Nanobody edits against a DUF1476 domain-containing protein

The starting design is a nanobody (VHH) that sits on a mostly helical face of its target, a DUF1476 domain-containing protein from Alphaproteobacteria. All structures and binding outcomes here are computed predictions, and none has been measured.

Target sequence: MTTFDDRKNAFEKKYAHDEEMLFKAVARRNRLVGLWAAELLGKSGSEADAYAKEIVLADLKLPGPDDVIERLEADLGARADAATIRAKLDELLPVAKAQLIAELDDQEG

Starting nanobody: EVQLVESGGGLVKPGGSLRLSCAASGFTSDDPVMAWFRQAPGKEREFVSAIIIEDLILYADSVKGRFTISRDNAKNSLYLQMNSLRAEDTAVYYCAASEFGNFRPRFNEESMYWGQGTLVTVSS

Backbone model:
Amino acid sequence: MTTFDDRKNAFEKKYAHDEEMLFKAVARRNRLVGLWAAELLGKSGSEADAYAKEIVLADLKLPGPDDVIERLEADLGARADAATIRAKLDELLPVAKAQLIAELDDQEG
Amino acid sequence: EVQLVESGGGLVKPGGSLRLSCAASGFTSDDPVMAWFRQAPGKEREFVSAIIIEDLILYADSVKGRFTISRDNAKNSLYLQMNSLRAEDTAVYYCAASEFGNFRPRFNEESMYWGQGTLVTVSS
């Protein structure tokens, strides 16, 4: 009895942790794509940071899977099209996941 | 059972300060997404500030530079330091949290737990 419950609890904790990790990875990805877009807009320093945070916030407030892409298309205009923005998002998600994993290893190591 | 309990609201004069607290309990996650929202009379609830992760803190434009969100994980508490208060900051302030982020995290009543609110009145 206890052994089965222990295994179930371990799986549930793993899935909950994976969901939190994915949530945090997506937020980081949005910050990274925001910094990329800020560079194209000629922003630097605190302006770039503020822009990136606005991208993260926009995704948190808007329904639908393409909300970040719509915001970035509107802001970037001819500097990047939707296909370029989507490719950048796809590129940055694994980067964001790797950064989070590296940070957790540093905290434990 | 997840619970969020806000405190620290009150009556304050313009230019004054208040510190709101939110005591959280019942979460299984060590680091849930936590946020403050507010609702003025006759208006929709609006975003104030959130901590997504330790180094990603968000503020609404109307409060940037005046409000500071912080968190004490040891006490499972979220705080909002409100400085330079204005009449338009008058609202009920709500603590909100998500125990499990979802793949498309967003701020809405169905994906977050909410506290009961604490009233902040800024008046001469």

Numbering runs sequentially along each chain, with no antibody scheme, and residues belong to the binder unless marked as the target's. In CDR1, S29 hydrogen-bonds to target E20 and D31 pairs with target K24. In CDR2, D55 forms salt bridges with target R28 and R31, while L56 and L58 cover a patch around target V56. V33, I52 and P105 gather around target F23. In CDR3, R104 pairs with target D59, and F107 makes a backbone-to-backbone hydrogen bond with target L60. This design is the first baseline, and each mutant is built on the current baseline and compared with it.

1. The edits are L to E at position 58 and R to N at position 106. L58 lies against target K53, V56 and L57, and R106 against target L60. Predicted binding is reduced, and the baseline stays. The mutant cannot be placed reliably, so its contacts are unknown. A carboxylate may suit the largely nonpolar patch under position 58 poorly, but either edit could be responsible.

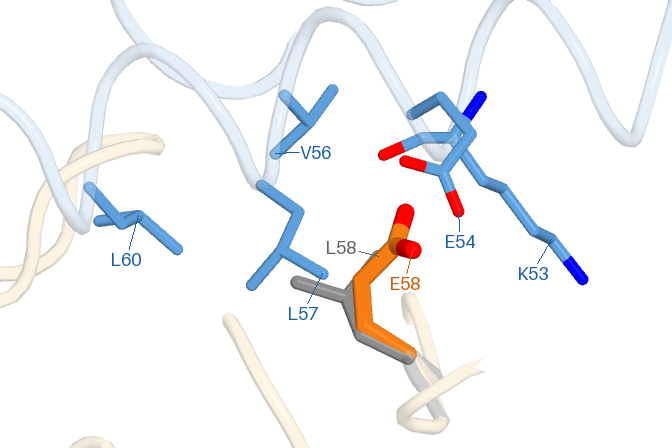
L to E at position 58, laid onto the baseline pose near target K53, V56 and L57, with the old side chain gray, the new one orange and target residues blue. Throughout, dashed lines are the polar contacts of just the one model drawn; the text follows the consensus of the predictions, so the two can differ.

2. This mutant combines L to Y at position 56 with R to F at position 104. L56 touches target A27, K53 and V56, while R104 reaches target D59, G64 and P65. Predicted binding is much weaker, and both edits are dropped. No dependable pose emerges. One or both aromatic rings may be hard to accommodate.

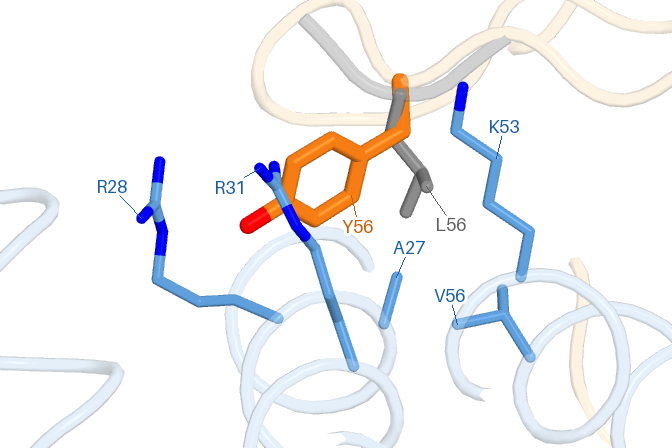
L to Y at position 56, laid onto the baseline pose near target A27, R28, R31, K53 and V56.

3. The edits are D to N at position 31 and F to P at position 103. D31 has its salt bridge to target K24, and F103 rests on target L22. Predicted binding is improved, and this mutant becomes the baseline. N31 only grazes target E20, and P103 has no lasting contact. R106 gains a hydrogen bond to the backbone of target D59, while S29 loses its bond to target E20 and L56 leaves target A27. These contacts do not readily explain the gain. Proline may stiffen CDR3 in a useful shape, but neither edit is tested alone.

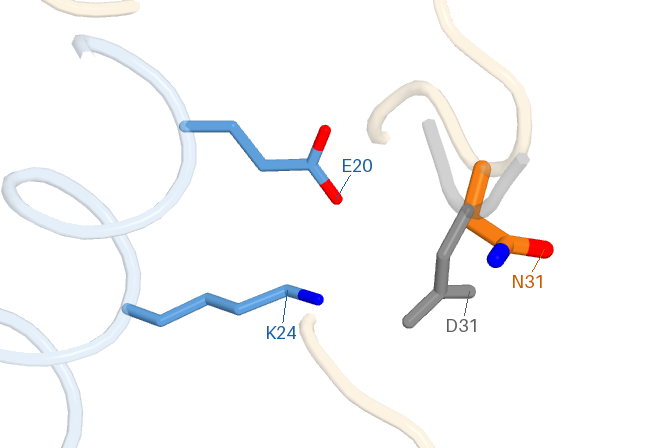
D to N at position 31, with target E20 and K24.

4. Next come I to L at position 52 and R to I at position 104. I52 contacts target F23 and L60, and R104 pairs with target D59. The pair is predicted to weaken binding sharply and is set aside. The pose is too uncertain to give contacts. Altered branching beside target F23 could be the cause, as could a branched nonpolar residue beside target D59.

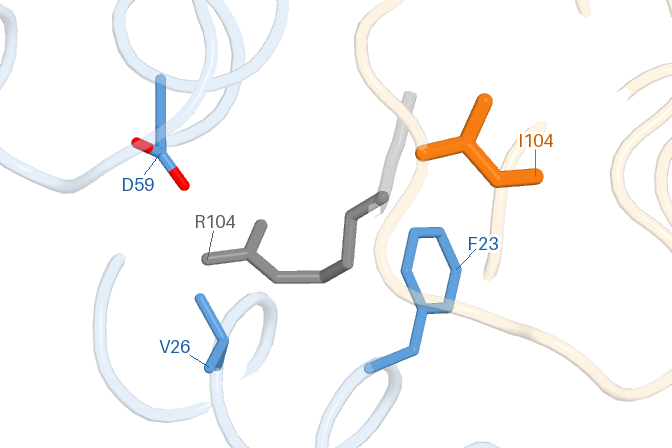
R to I at position 104, with target F23, V26 and D59.

5. The edits are F to Y at position 100 and F to L at position 107. In the baseline, F100 lies along target E19, E20 and F23, and F107 touches target L57 and L60. Predicted binding is essentially unchanged, so the baseline stays. Y100 keeps the same partners. L107 gives up target L57 but retains its packing and backbone bond with target L60, and L56 regains target A27. Both replacements probably preserve enough of the original chemistry.

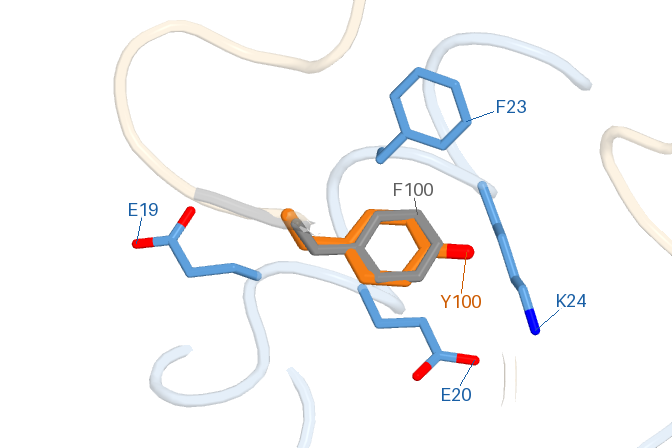
F to Y at position 100, with target E19, E20, F23 and K24.

6. A single edit, R to G at position 104, replaces the arginine that pairs with target D59. Predicted binding is about the same, and R104 is retained. Glycine makes no persistent contact, so the salt bridge appears dispensable. The losses in mutants 2 and 4 therefore more likely reflect their CDR2 edits, or a bulky nonpolar residue at position 104.

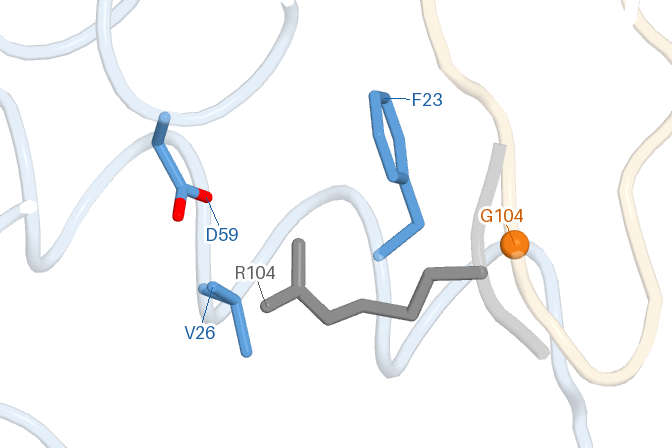
R to G at position 104, with target F23, V26 and D59.

7. This mutant carries S to L at position 98 and R to K at position 106. S98 has no regular partner, while R106 touches target L60 and hydrogen-bonds to the backbone of target D59 and L62. Predicted binding is stronger, and both edits enter the baseline. L98 now meets target F23, and K106 keeps the arginine's contacts while adding a salt bridge to target D59. Elsewhere, S29, N31 and L56 engage target E20, K24 and A27 respectively, and I52 leaves target L60. Better burial of the target's aromatic ring and the new charge pair are both plausible contributors.

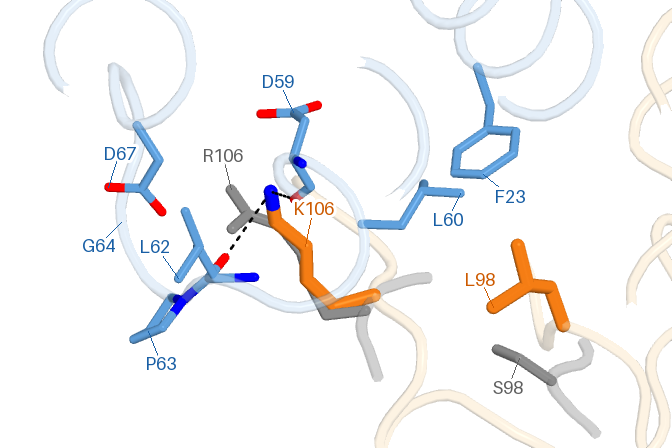
R to K at position 106 and S to L at position 98, with target F23, D59, L60 and L62.

8. The edit is E to D at position 54, where the binder's glutamate only brushes target E103. Predicted binding shows little change, and the edit is not kept. D54 hydrogen-bonds to target Q107, but a polar bond at the rim probably gains little over bonding to water.

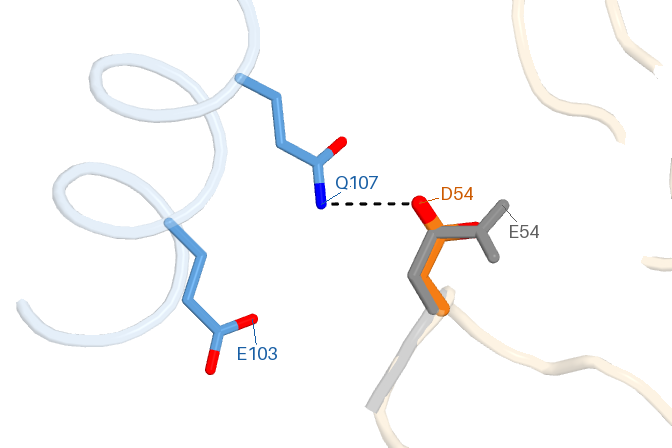
E to D at binder position 54, with target E103 and Q107.

9. The edits are S to I at position 29 and F to L at position 107. S29 hydrogen-bonds to target E20, and F107 contacts target L57 and L60. Predicted binding is greatly reduced, and the baseline holds. I29 hardly reaches target E20, and L107 keeps only target L60. F100 also loses target E19, and K106 its salt bridge to target D59. Since L107 is tolerated in mutant 5, on an earlier baseline, suspicion falls on I29. Its bulk may matter more than the missing hydrogen bond, which mutant 3 also lacks.

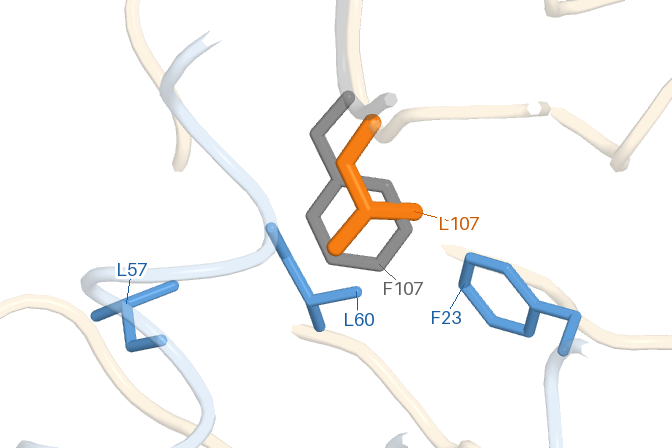
F to L at position 107, with target F23, L57 and L60.

10. Here the edit is E to I at position 54, removing the binder's acid at the edge of target E103. Predicted binding is effectively unchanged, and the baseline stays. I54 rests against target Q107. With acidic and nonpolar residues faring alike, this position seems to contribute little.

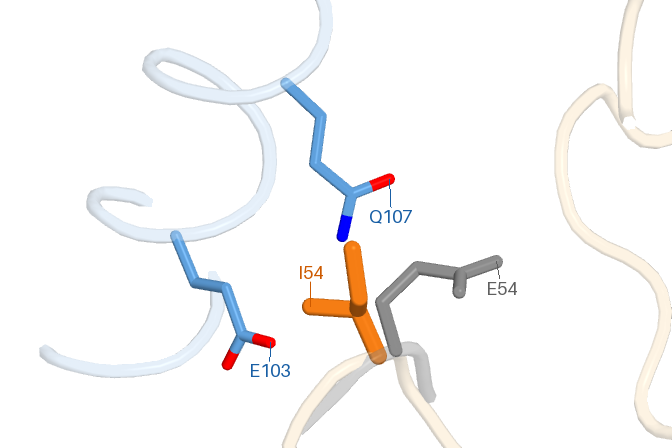
E to I at binder position 54, with target E103 and Q107.

11. The edit is I to L at position 53, where isoleucine touches target K24 and L100. It is predicted to strengthen binding and is carried forward. L53 keeps target K24 and trades target L100 for target R28. Branching farther from the backbone probably fits better against the hydrocarbon stems of these basic side chains.

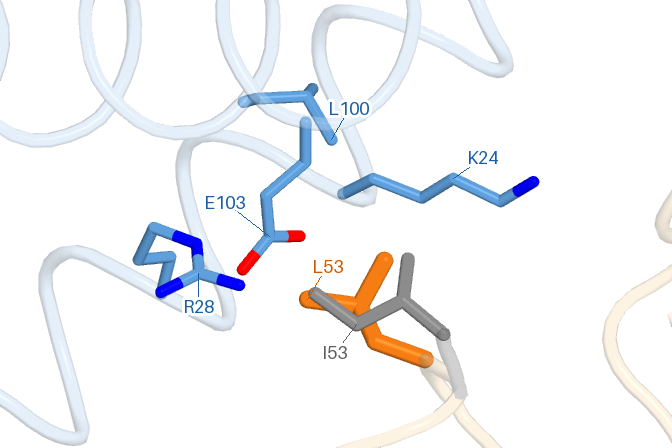
I to L at position 53, with target K24, R28, L100 and E103.

12. This mutant pairs S to K at position 29 with D to R at position 55. S29 bonds to target E20. D55 has a salt bridge to target R28 and a backbone hydrogen bond with target R31, and lies near the like-charged target E103. Predicted binding is far weaker, and neither edit is kept. The binder has no reliable placement. R55 would probably be repelled by the target's arginines, though the larger residue at position 29 may also contribute.

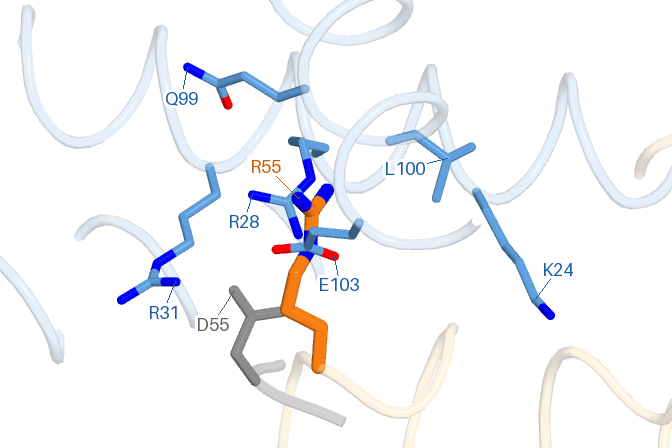
D to R at position 55, laid onto the baseline pose near target R28, R31 and E103.

13. The edits are Y to D at position 59 and P to K at position 103. Y59 skims target E54 and L57, and P103 skims target Y15 and E19. Predicted binding stays roughly level, and the baseline is retained. Neither new residue holds a contact, while I52 loses target F23 and F100 loses target A16. Both edited sites seem peripheral, and any stiffening from proline appears unnecessary here.

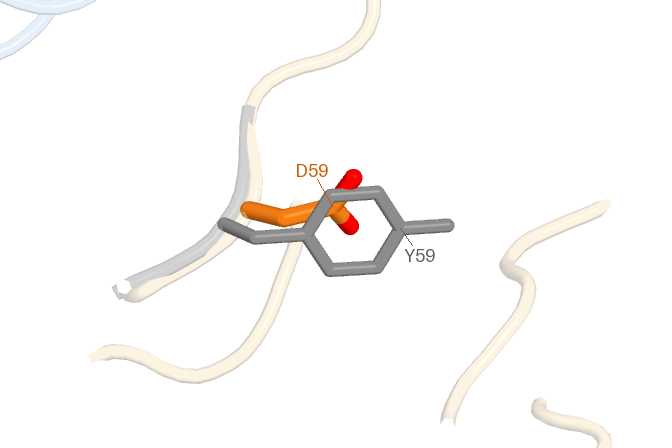
Y to D at binder position 59, with no target residue close enough to be drawn.

14. Next are S to Y at position 29 and L to M at position 58. S29 bonds to target E20, and L58 covers target K53, V56 and L57. Together they are predicted to weaken binding greatly, and both are dropped. Y29 leans on target E20 without the hydrogen bond, and M58 loses target K53. G101 gains a backbone bond with target E19, but I52 and F100 lose target F23 and A16 respectively. Another large residue at position 29 accompanies a large loss, which suggests a size limit, although methionine may share the blame.

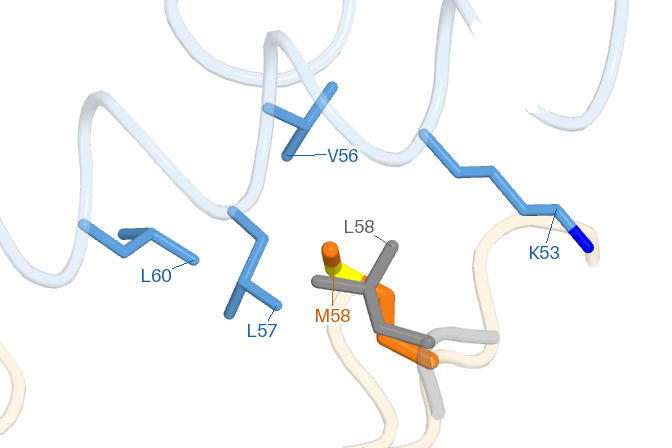
L to M at position 58, with target K53, V56, L57 and L60.

15. The edits are D to E at position 55 and L to E at position 56. D55 engages target R28 and R31, and L56 sits on target A27 and V56. Predicted binding is reduced, so the baseline stays. Both glutamates form salt bridges with target R28 and R31, but position 56 abandons its nonpolar patch and L53 shifts from target R28 to target L100. The added charge pairs may not repay the lost packing and the cost of stripping water from adjacent acids.

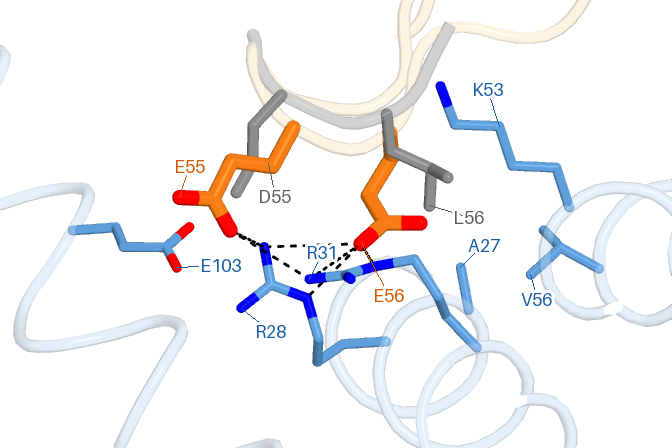
L to E at position 56 and D to E at position 55, with target A27, R28, R31 and V56.

16. This mutant has D to Q at position 55 and F to S at position 100. D55 pairs with target R28, and F100 spans target A16, E19, E20 and F23. Predicted binding is much weaker, and the edits are discarded. Q55 only grazes target E103, S100 has no stable contact, and F107 loses target L57. Losing the salt bridge, the ring's broad contact, or both probably explains the drop.

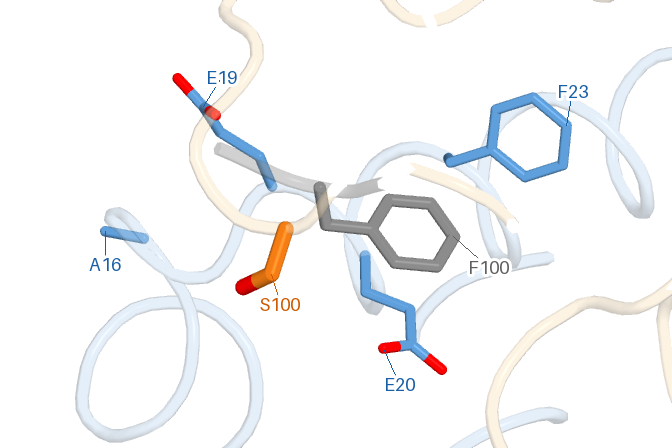
F to S at position 100, with target A16, E19, E20 and F23.

17. The edits are D to N at position 55 and F to T at position 100, again replacing the acid at target R28 and the ring beside target F23. Predicted binding is weaker, and the baseline stands. N55 hydrogen-bonds to target R28, T100 lightly touches target E19 and E20, and F107 again loses target L57. These partial contacts may explain why the loss is milder than in mutant 16.

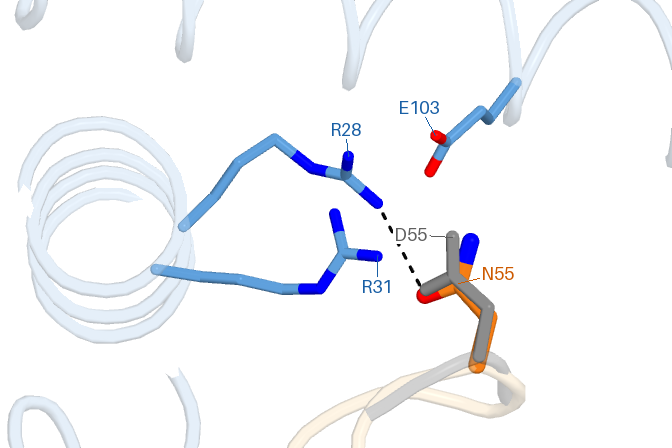
D to N at position 55, with target R28, R31 and E103.

The best design overall is mutant 11. It carries D to N at position 31, I to L at position 53, S to L at position 98, F to P at position 103 and R to K at position 106. Its predicted binding is much stronger than the starting design's, and its interface is modelled with confidence.

Final nanobody: EVQLVESGGGLVKPGGSLRLSCAASGFTSDNPVMAWFRQAPGKEREFVSAIILEDLILYADSVKGRFTISRDNAKNSLYLQMNSLRAEDTAVYYCAALEFGNPRPKFNEESMYWGQGTLVTVSS

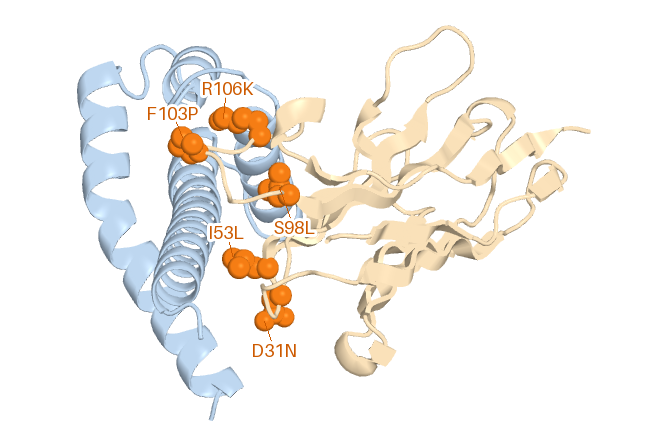
The whole final complex, with the target pale blue, the binder pale orange and the side chains that differ from the start as orange spheres.

The predictions favor a binder that surrounds target F23 with nonpolar side chains, here V33, I52, L98, P105 and an aromatic residue, F or Y, at position 100. They favor leucine at position 53 against target K24 and R28, the only gain traced to a single edit. Leucines at positions 56 and 58 cover the patch around target V56, and F or L at position 107 lies against target L60 with a backbone hydrogen bond. Around this core, the preferred polar residues are a small serine at position 29 near target E20, aspartate at position 55 facing target R28 and R31, and lysine at position 106 facing target D59.

Binder positions 54, 59 and 103 tolerate the replacements tried, and position 104 accepts glycine. Although the evidence comes from paired edits, the predictions argue against enlarging position 29, neutralizing or reversing the charge at 55, putting acids at 56 or 58, or shrinking 100 to a small polar residue. L52, Y56, M58, N106 and bulky nonpolar residues at 104 also appear only in mutants with weaker predicted binding. On this surface, the predictions favor keeping nonpolar packing over trading it for extra salt bridges.